# Nanobody substitutions against a Bacillota cytidine deaminase

A valine in one strand of the target, a cytidine deaminase from Bacillota, offered the starting nanobody two kinds of contact: a side chain to pack against and a backbone to hydrogen-bond with. All structures here are models, and the effect of each substitution was computed, not measured in an experiment.

Target sequence: MATTELIDLAVQASKNAYVPYSHFPIGAVLVAKDGRVFTGVNVENASFGLTNCGERTAIFKAVSEGALDFEELIVYGETEKPISPCGACRQVMAEFFAEDLKVTLVAKDKSTVVMTVKELLPYSFTDLT

Starting nanobody: QVQLVESGGGSVQAGGSLRLSCVASGDTSNLKQLGWFRQAPGKEREGVAALIKNVGFTYYADSVKGRFTVSLDNAKNTVYLQMNSLKPEDTALYYCAADSSDTIYFLRAELYKYWGQGTQVTVSA

Here is the predicted structure of the unmutated complex.
Amino acid sequence: MATTELIDLAVQASKNAYVPYSHFPIGAVLVAKDGRVFTGVNVENASFGLTNCGERTAIFKAVSEGALDFEELIVYGETEKPISPCGACRQVMAEFFAEDLKVTLVAKDKSTVVMTVKELLPYSFTDLT
Amino acid sequence: QVQLVESGGGSVQAGGSLRLSCVASGDTSNLKQLGWFRQAPGKEREGVAALIKNVGFTYYADSVKGRFTVSLDNAKNTVYLQMNSLKPEDTALYYCAADSSDTIYFLRAELYKYWGQGTQVTVSA
């Protein structure tokens, strides 16, 4: 499936976002190596610490369905420049993704920046030893 | 638990149009995605189009983009494939497929659980 079609899916998914506080919808598309595709959107909470970002929603959905090997992640936000994942989402990516997995960050005009997980969280804390 | 029945196949001249229908019956309320697949004699089955209900997203194989349109009538539990500008290469047995998983399969035929028996489309030069 071409990256432009994955972007269009992320855009369409973002319309389901629950964003009454920020009004800032995020759509995420996670592609597993076995061909399964998982969408995620941000789901906000009045207690902001309980808010779940679109990236984490997609990742947790995939892991809960037993998908652990991933091809790529697309993240769309209605932003002027390509959306920047928060630190918590970068840590979750570091837990479940290979360091070289490509993350495509997409602005509202569909312009992109492509980064690896390692570039998003360099020298990450993933080993407890 | 879910039965899928295709109809609307037939013979048509190149450049013509057909509309295929797939009626779903049984426990249809949990169906999350529907797809159209086809198999020509001596060839492997290939994906044609997919419809992802909860996102409202449609996806097409490159060979049919701009010519084929998938749509859903929820009231009739029927998915349609409108086929325009038909070519001899579109000659195949066309299958409807469906699945209840929230995981998106697109045109990955091996992941779909429910299948119809197919309807023949023949396009003559």

Numbering runs sequentially along each chain and follows no antibody scheme. The nanobody's CDR3 lay along the target's Asp34 to Phe38, a stretch containing that valine, Val37. CDR2 covered the target's Met1 and the helix face from Glu5 to Asn16. Each round modified the running best, initially the starting nanobody, and was compared with it.

## Round 1: serine 29 to leucine

The nanobody's Ser29, in CDR1, had no lasting contact with the target. Substituting leucine left the rank essentially unchanged, and it was not adopted. Leucine made no stable contact either, so the position was probably too distant to matter.

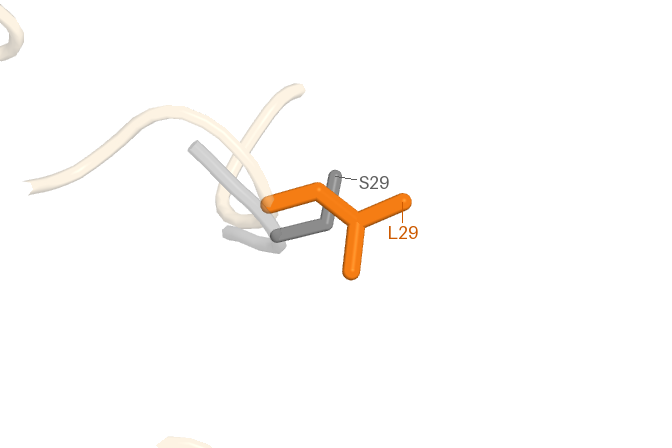
Serine 29 to leucine, with the old side chain gray and the new one orange; target residues, blue in the close-ups, are too far away to appear here. Throughout, dashed lines are the polar contacts of just the one model drawn; the discussion ignores those that don't recur across predictions.

## Round 2: phenylalanine 106 to alanine, leucine 111 to glutamate

In CDR3, Phe106 rested against the target's Met1, Leu9 and Val37, while Leu111 only grazed its Asp34 and Arg36. The double substitution was a large predicted loss, and no reliable complex was modelled. Removing a ring from a hydrophobic patch and placing an acid near the target's Asp34 could each be costly, but this round could not separate them.

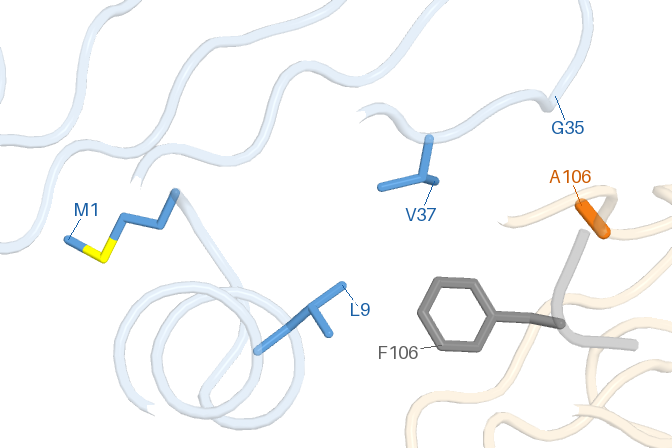
Phenylalanine 106 to alanine beside the target's Met1, Leu9, Gly35 and Val37.

## Round 3: tyrosine 59 to tryptophan

Tyr59 of CDR2 lay against the target's Met1 and Glu5. With tryptophan there, the design ranked lower. Its placement on the target was uncertain, so a poor fit of the larger ring is only a tentative explanation.

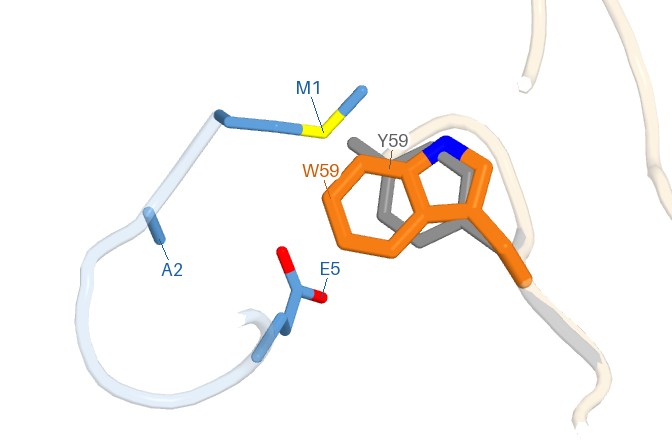
Tyrosine 59 to tryptophan with the target's Met1, Ala2 and Glu5.

## Round 4: tyrosine 59 to serine, phenylalanine 106 to valine

These substitutions replaced two nanobody rings that shared the target's Met1, with Tyr59 also touching its Glu5 and Phe106 its Leu9 and Val37. The result was a far poorer predicted binder, without a dependable binding mode. Both smaller side chains presumably covered less of the target, though their separate effects were unknown.

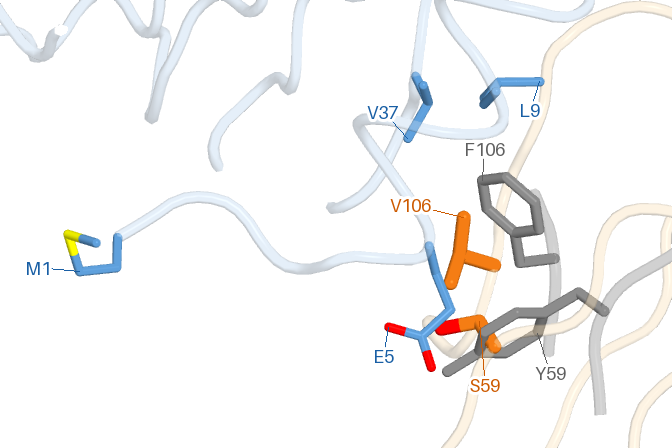
Tyrosine 59 to serine and phenylalanine 106 to valine near the target's Met1, Glu5, Leu9 and Val37.

## Round 5: phenylalanine 106 to isoleucine

This time the nanobody's Phe106, which spanned the target's Met1, Leu9 and Val37, was changed alone. Isoleucine was far inferior by the score and gave no convincing complex. Hydrophobicity was apparently not enough: like alanine and valine, isoleucine lacks the reach and flat face of a phenyl ring.

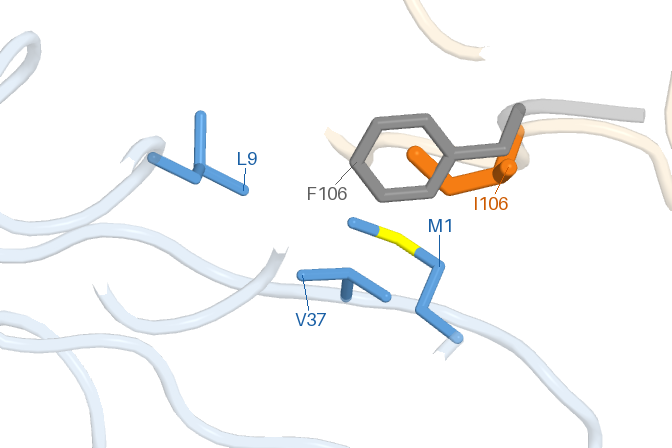
Phenylalanine 106 to isoleucine among the target's Met1, Leu9 and Val37.

## Round 6: tyrosine 59 to glutamate

An acid took the place of the nanobody ring that contacted the target's Met1 and Glu5. This was computed to be strongly unfavorable, and the model found no settled orientation. Glutamate probably gave up the ring's packing while bringing a like charge toward the target's Glu5.

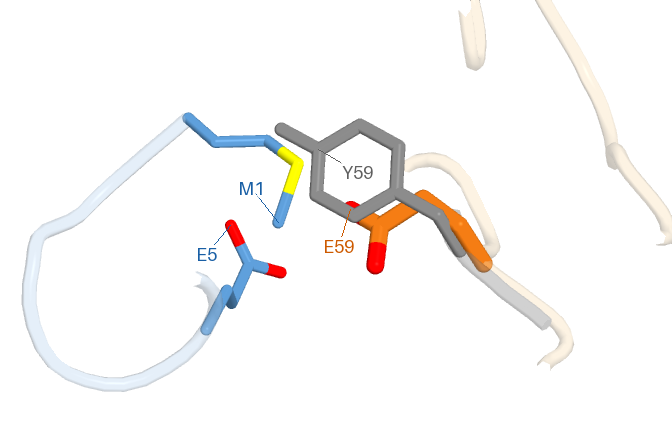
Tyrosine 59 to glutamate next to the target's Met1 and Glu5.

## Round 7: threonine 103 to glutamine

Thr103 of CDR3 sat against the target's Arg36 and Phe38. The glutamine variant ranked lower and could not be positioned reliably. A compact, beta-branched residue may suit this strand contact better than a long, flexible one.

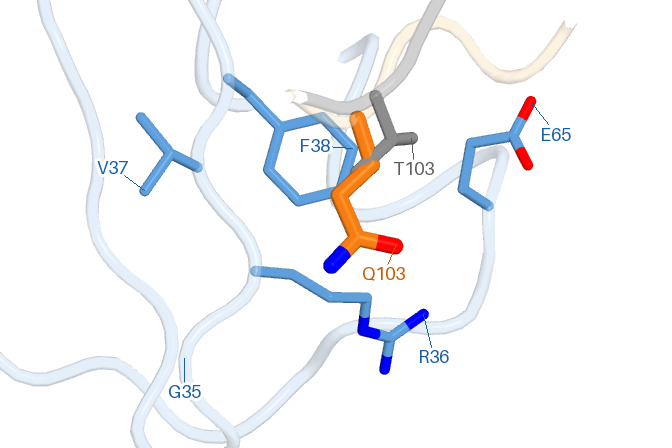
Threonine 103 to glutamine with the target's Gly35 to Phe38 and Glu65.

## Round 8: leucine 111 to tyrosine

The nanobody's Leu111 just brushed the target's Asp34 and Arg36. Tyrosine brought a large predicted gain, and this design became the running best.

The new ring packed against the target's Arg36, probably helped by the way aromatic faces pair with arginine's flat, charged end. Elsewhere, the nanobody's Val55 lost its backbone hydrogen bond to the target's Gln12. The like-charge approach of framework Asp62 to the target's Glu5 also disappeared, which may have contributed.

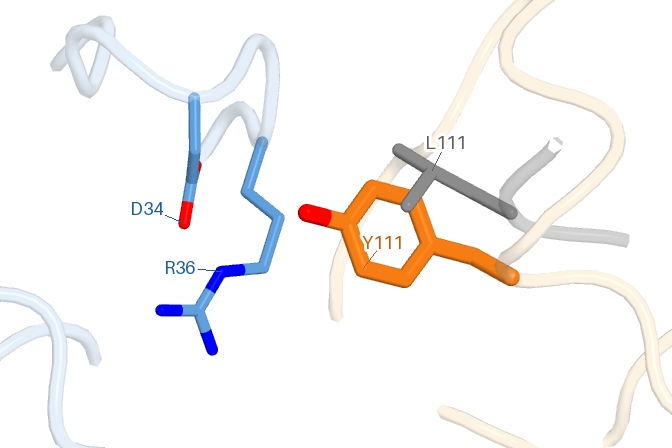
Leucine 111 to tyrosine beside the target's Asp34 and Arg36.

## Round 9: phenylalanine 57 to tyrosine

Phe57 of CDR2 contacted the target's Met1, Asp8 and Leu9. Adding a hydroxyl to its ring made the design rank far lower, with no trustworthy complex. The hydroxyl may have been crowded against the helix, or buried without a hydrogen-bond partner.

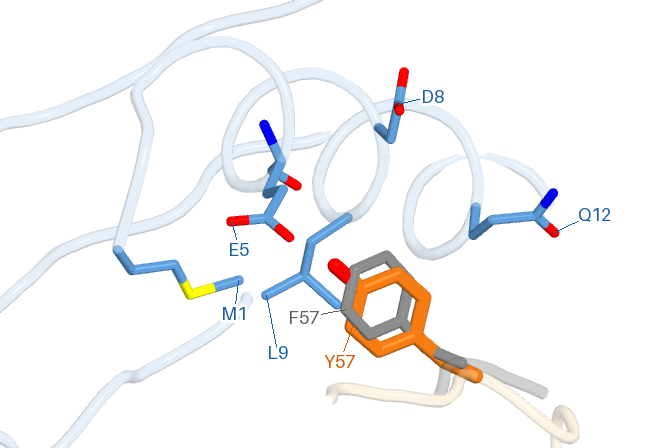
Phenylalanine 57 to tyrosine, overlaid on the earlier design's pose, with the target's Met1, Glu5, Asp8, Leu9 and Gln12.

## Round 10: valine 55 to histidine

In the running best, Val55 of CDR2 leaned on the target's Gln12. A large predicted loss followed its substitution with histidine.

Histidine touched the target's Ala13 and hydrogen-bonded to its Asn16, but the Gln12 packing vanished, as did the backbone hydrogen bond between the nanobody's Asn54 and that same Asn16. The bulkier, polar ring seemed to gain its contacts by unsettling the loop.

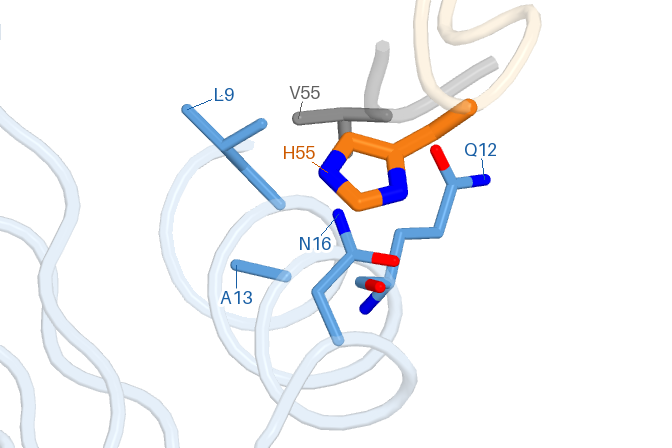
Valine 55 to histidine along the target's Leu9, Gln12, Ala13 and Asn16.

## Round 11: isoleucine 104 to valine

Ile104 of CDR3 packed against the target's Leu9 and Val37 and formed a backbone-to-backbone hydrogen bond with the latter. Although only one carbon smaller, valine gave a much poorer predicted binder whose docking was uncertain. That carbon plausibly filled space between the target's helix and strand, steadying the backbone pairing.

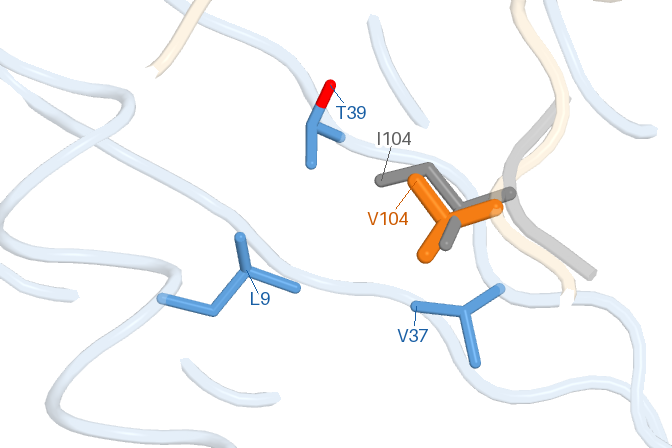
Isoleucine 104 to valine with the target's Leu9, Val37 and Thr39.

## Round 12: arginine 108 to lysine, glutamate 110 to glutamine

In CDR3, Arg108 by now only skimmed the target's Asp34 and Gly35, and Glu110 had no persistent contact. Together the substitutions were superior by the score, and both entered the running best.

Lys108 settled against the target's Gly35, and Gln110 lightly touched its Asp34. Closer packing or removal of a negative charge near that aspartate could explain the gain, but neither substitution was tested alone.

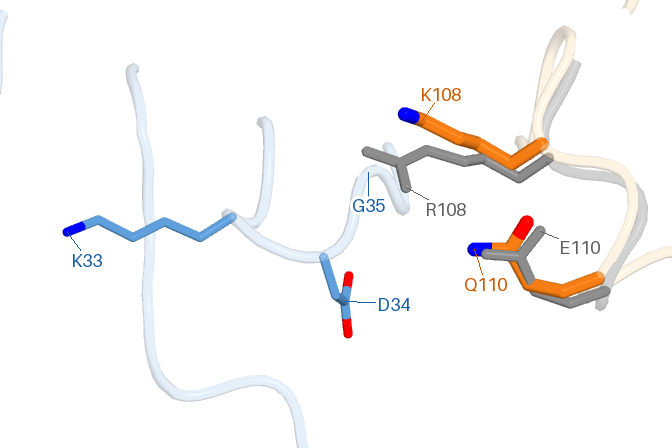
Arginine 108 to lysine and glutamate 110 to glutamine near the target's Lys33, Asp34 and Gly35.

## Round 13: tyrosine 111 to glycine

At this stage the nanobody's Tyr111 both packed on the target's Arg36 and hydrogen-bonded to the backbone of its Asp34. Removing the side chain was computed to be highly unfavorable. Glycine held no contact, and the nanobody's Ile104 also lost its packing on the target's Leu9, suggesting that the tyrosine helped seat the rest of CDR3.

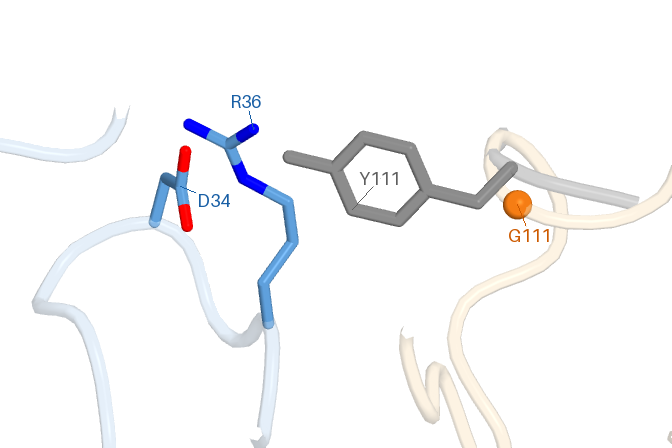
Tyrosine 111 to glycine by the target's Asp34 and Arg36.

## Round 14: tyrosine 59 to tryptophan

The substitution from round 3 was applied to the current running best, whose Tyr59 still met the target's Met1 and Glu5. Again the design ranked lower. This time tryptophan was modelled against those same two residues, so the contacts did not explain the loss.

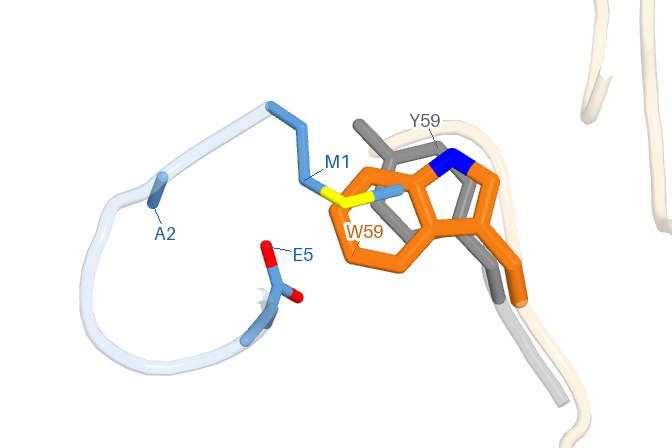
Tyrosine 59 to tryptophan shown against the target's Met1, Ala2 and Glu5.

## Round 15: asparagine 54 to tyrosine

Asn54 of CDR2 made a backbone hydrogen bond to the target's Asn16. Tyrosine was about equal by the score and was not carried forward. It kept that bond and added one to the target's Thr39, while the nanobody's Val55 gained packing on the target's Leu9. Why the extra contacts brought no benefit was unclear.

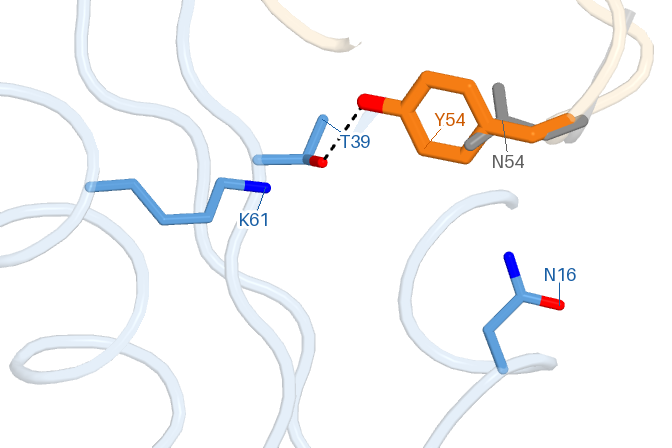
Asparagine 54 to tyrosine with the target's Asn16, Thr39 and Lys61.

## Round 16: glycine 56 to aspartate

Gly56 of CDR2 had no consistent contact with the target. The aspartate variant ranked higher and became the running best.

Asp56 formed a backbone hydrogen bond to the target's Gln12, and the nanobody's Val55 regained its own. Since both bonds involved backbone, aspartate may have acted by shaping the loop more than through its charge.

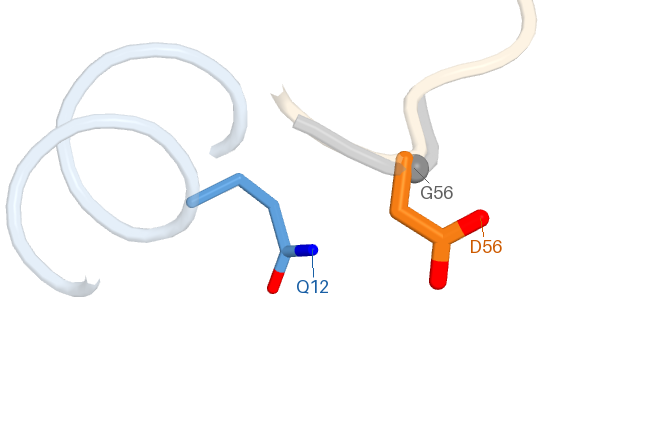
Glycine 56 to aspartate beside the target's Gln12.

## Round 17: phenylalanine 57 to arginine

The nanobody's Phe57 now rested on the target's Asp8 and Leu9. Arginine proved far inferior by the score, and no credible complex emerged. Any attraction to the target's Asp8 apparently failed to compensate for the lost ring. As with tyrosine, added length and polarity seemed ill suited here.

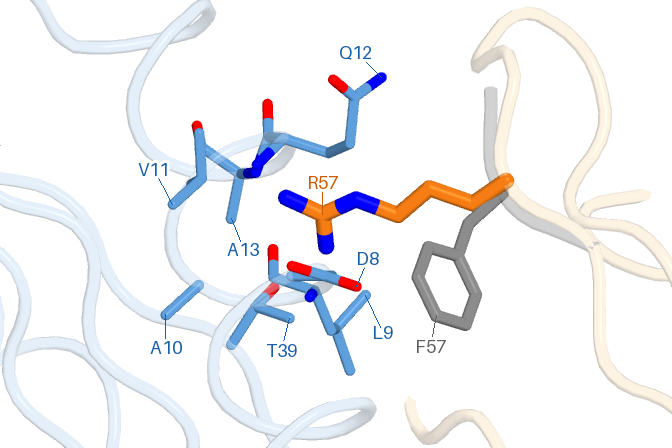
Phenylalanine 57 to arginine, superimposed on the earlier design's pose, with the target's Asp8 to Ala13 and Thr39.

## The final design

The overall best was the design from round 16, with four substitutions: glycine 56 to aspartate, arginine 108 to lysine, glutamate 110 to glutamine and leucine 111 to tyrosine. It was a far better predicted binder than the start, and its interface was modelled with confidence.

Final nanobody: QVQLVESGGGSVQAGGSLRLSCVASGDTSNLKQLGWFRQAPGKEREGVAALIKNVDFTYYADSVKGRFTVSLDNAKNTVYLQMNSLKPEDTALYYCAADSSDTIYFLKAQYYKYWGQGTQVTVSA

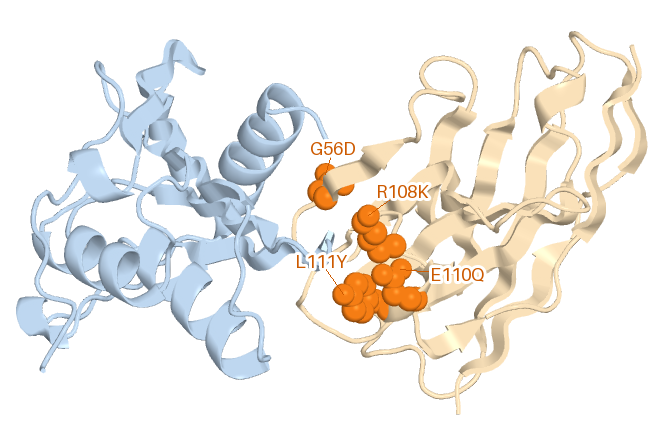
The whole final complex, with the target pale blue, the nanobody pale orange and the side chains that differ from the start as orange spheres.

## What the predictions favor against this target

The predictions favored a closely fitted hydrophobic center, with the nanobody's Phe57, Ile104 and Phe106 gathered around the target's Leu9 and the latter two also covering its Val37. Nanobody Tyr59 was preferred over the target's Met1 and Glu5, the second of which kept a salt bridge with framework Lys65.

The predicted gains came at the edges. One side favored a tyrosine at nanobody position 111 against the target's Arg36, with Thr103 retained and Lys108 and Gln110 as a pair. The other favored a small nonpolar Val55 followed by Asp56, both making backbone hydrogen bonds to the target's Gln12.

The models argued against shrinking the nanobody's residues 104, 106 or 111, adding polarity at 57, putting an acid or a larger ring at 59, and placing bulkier polar side chains at 55 or 103.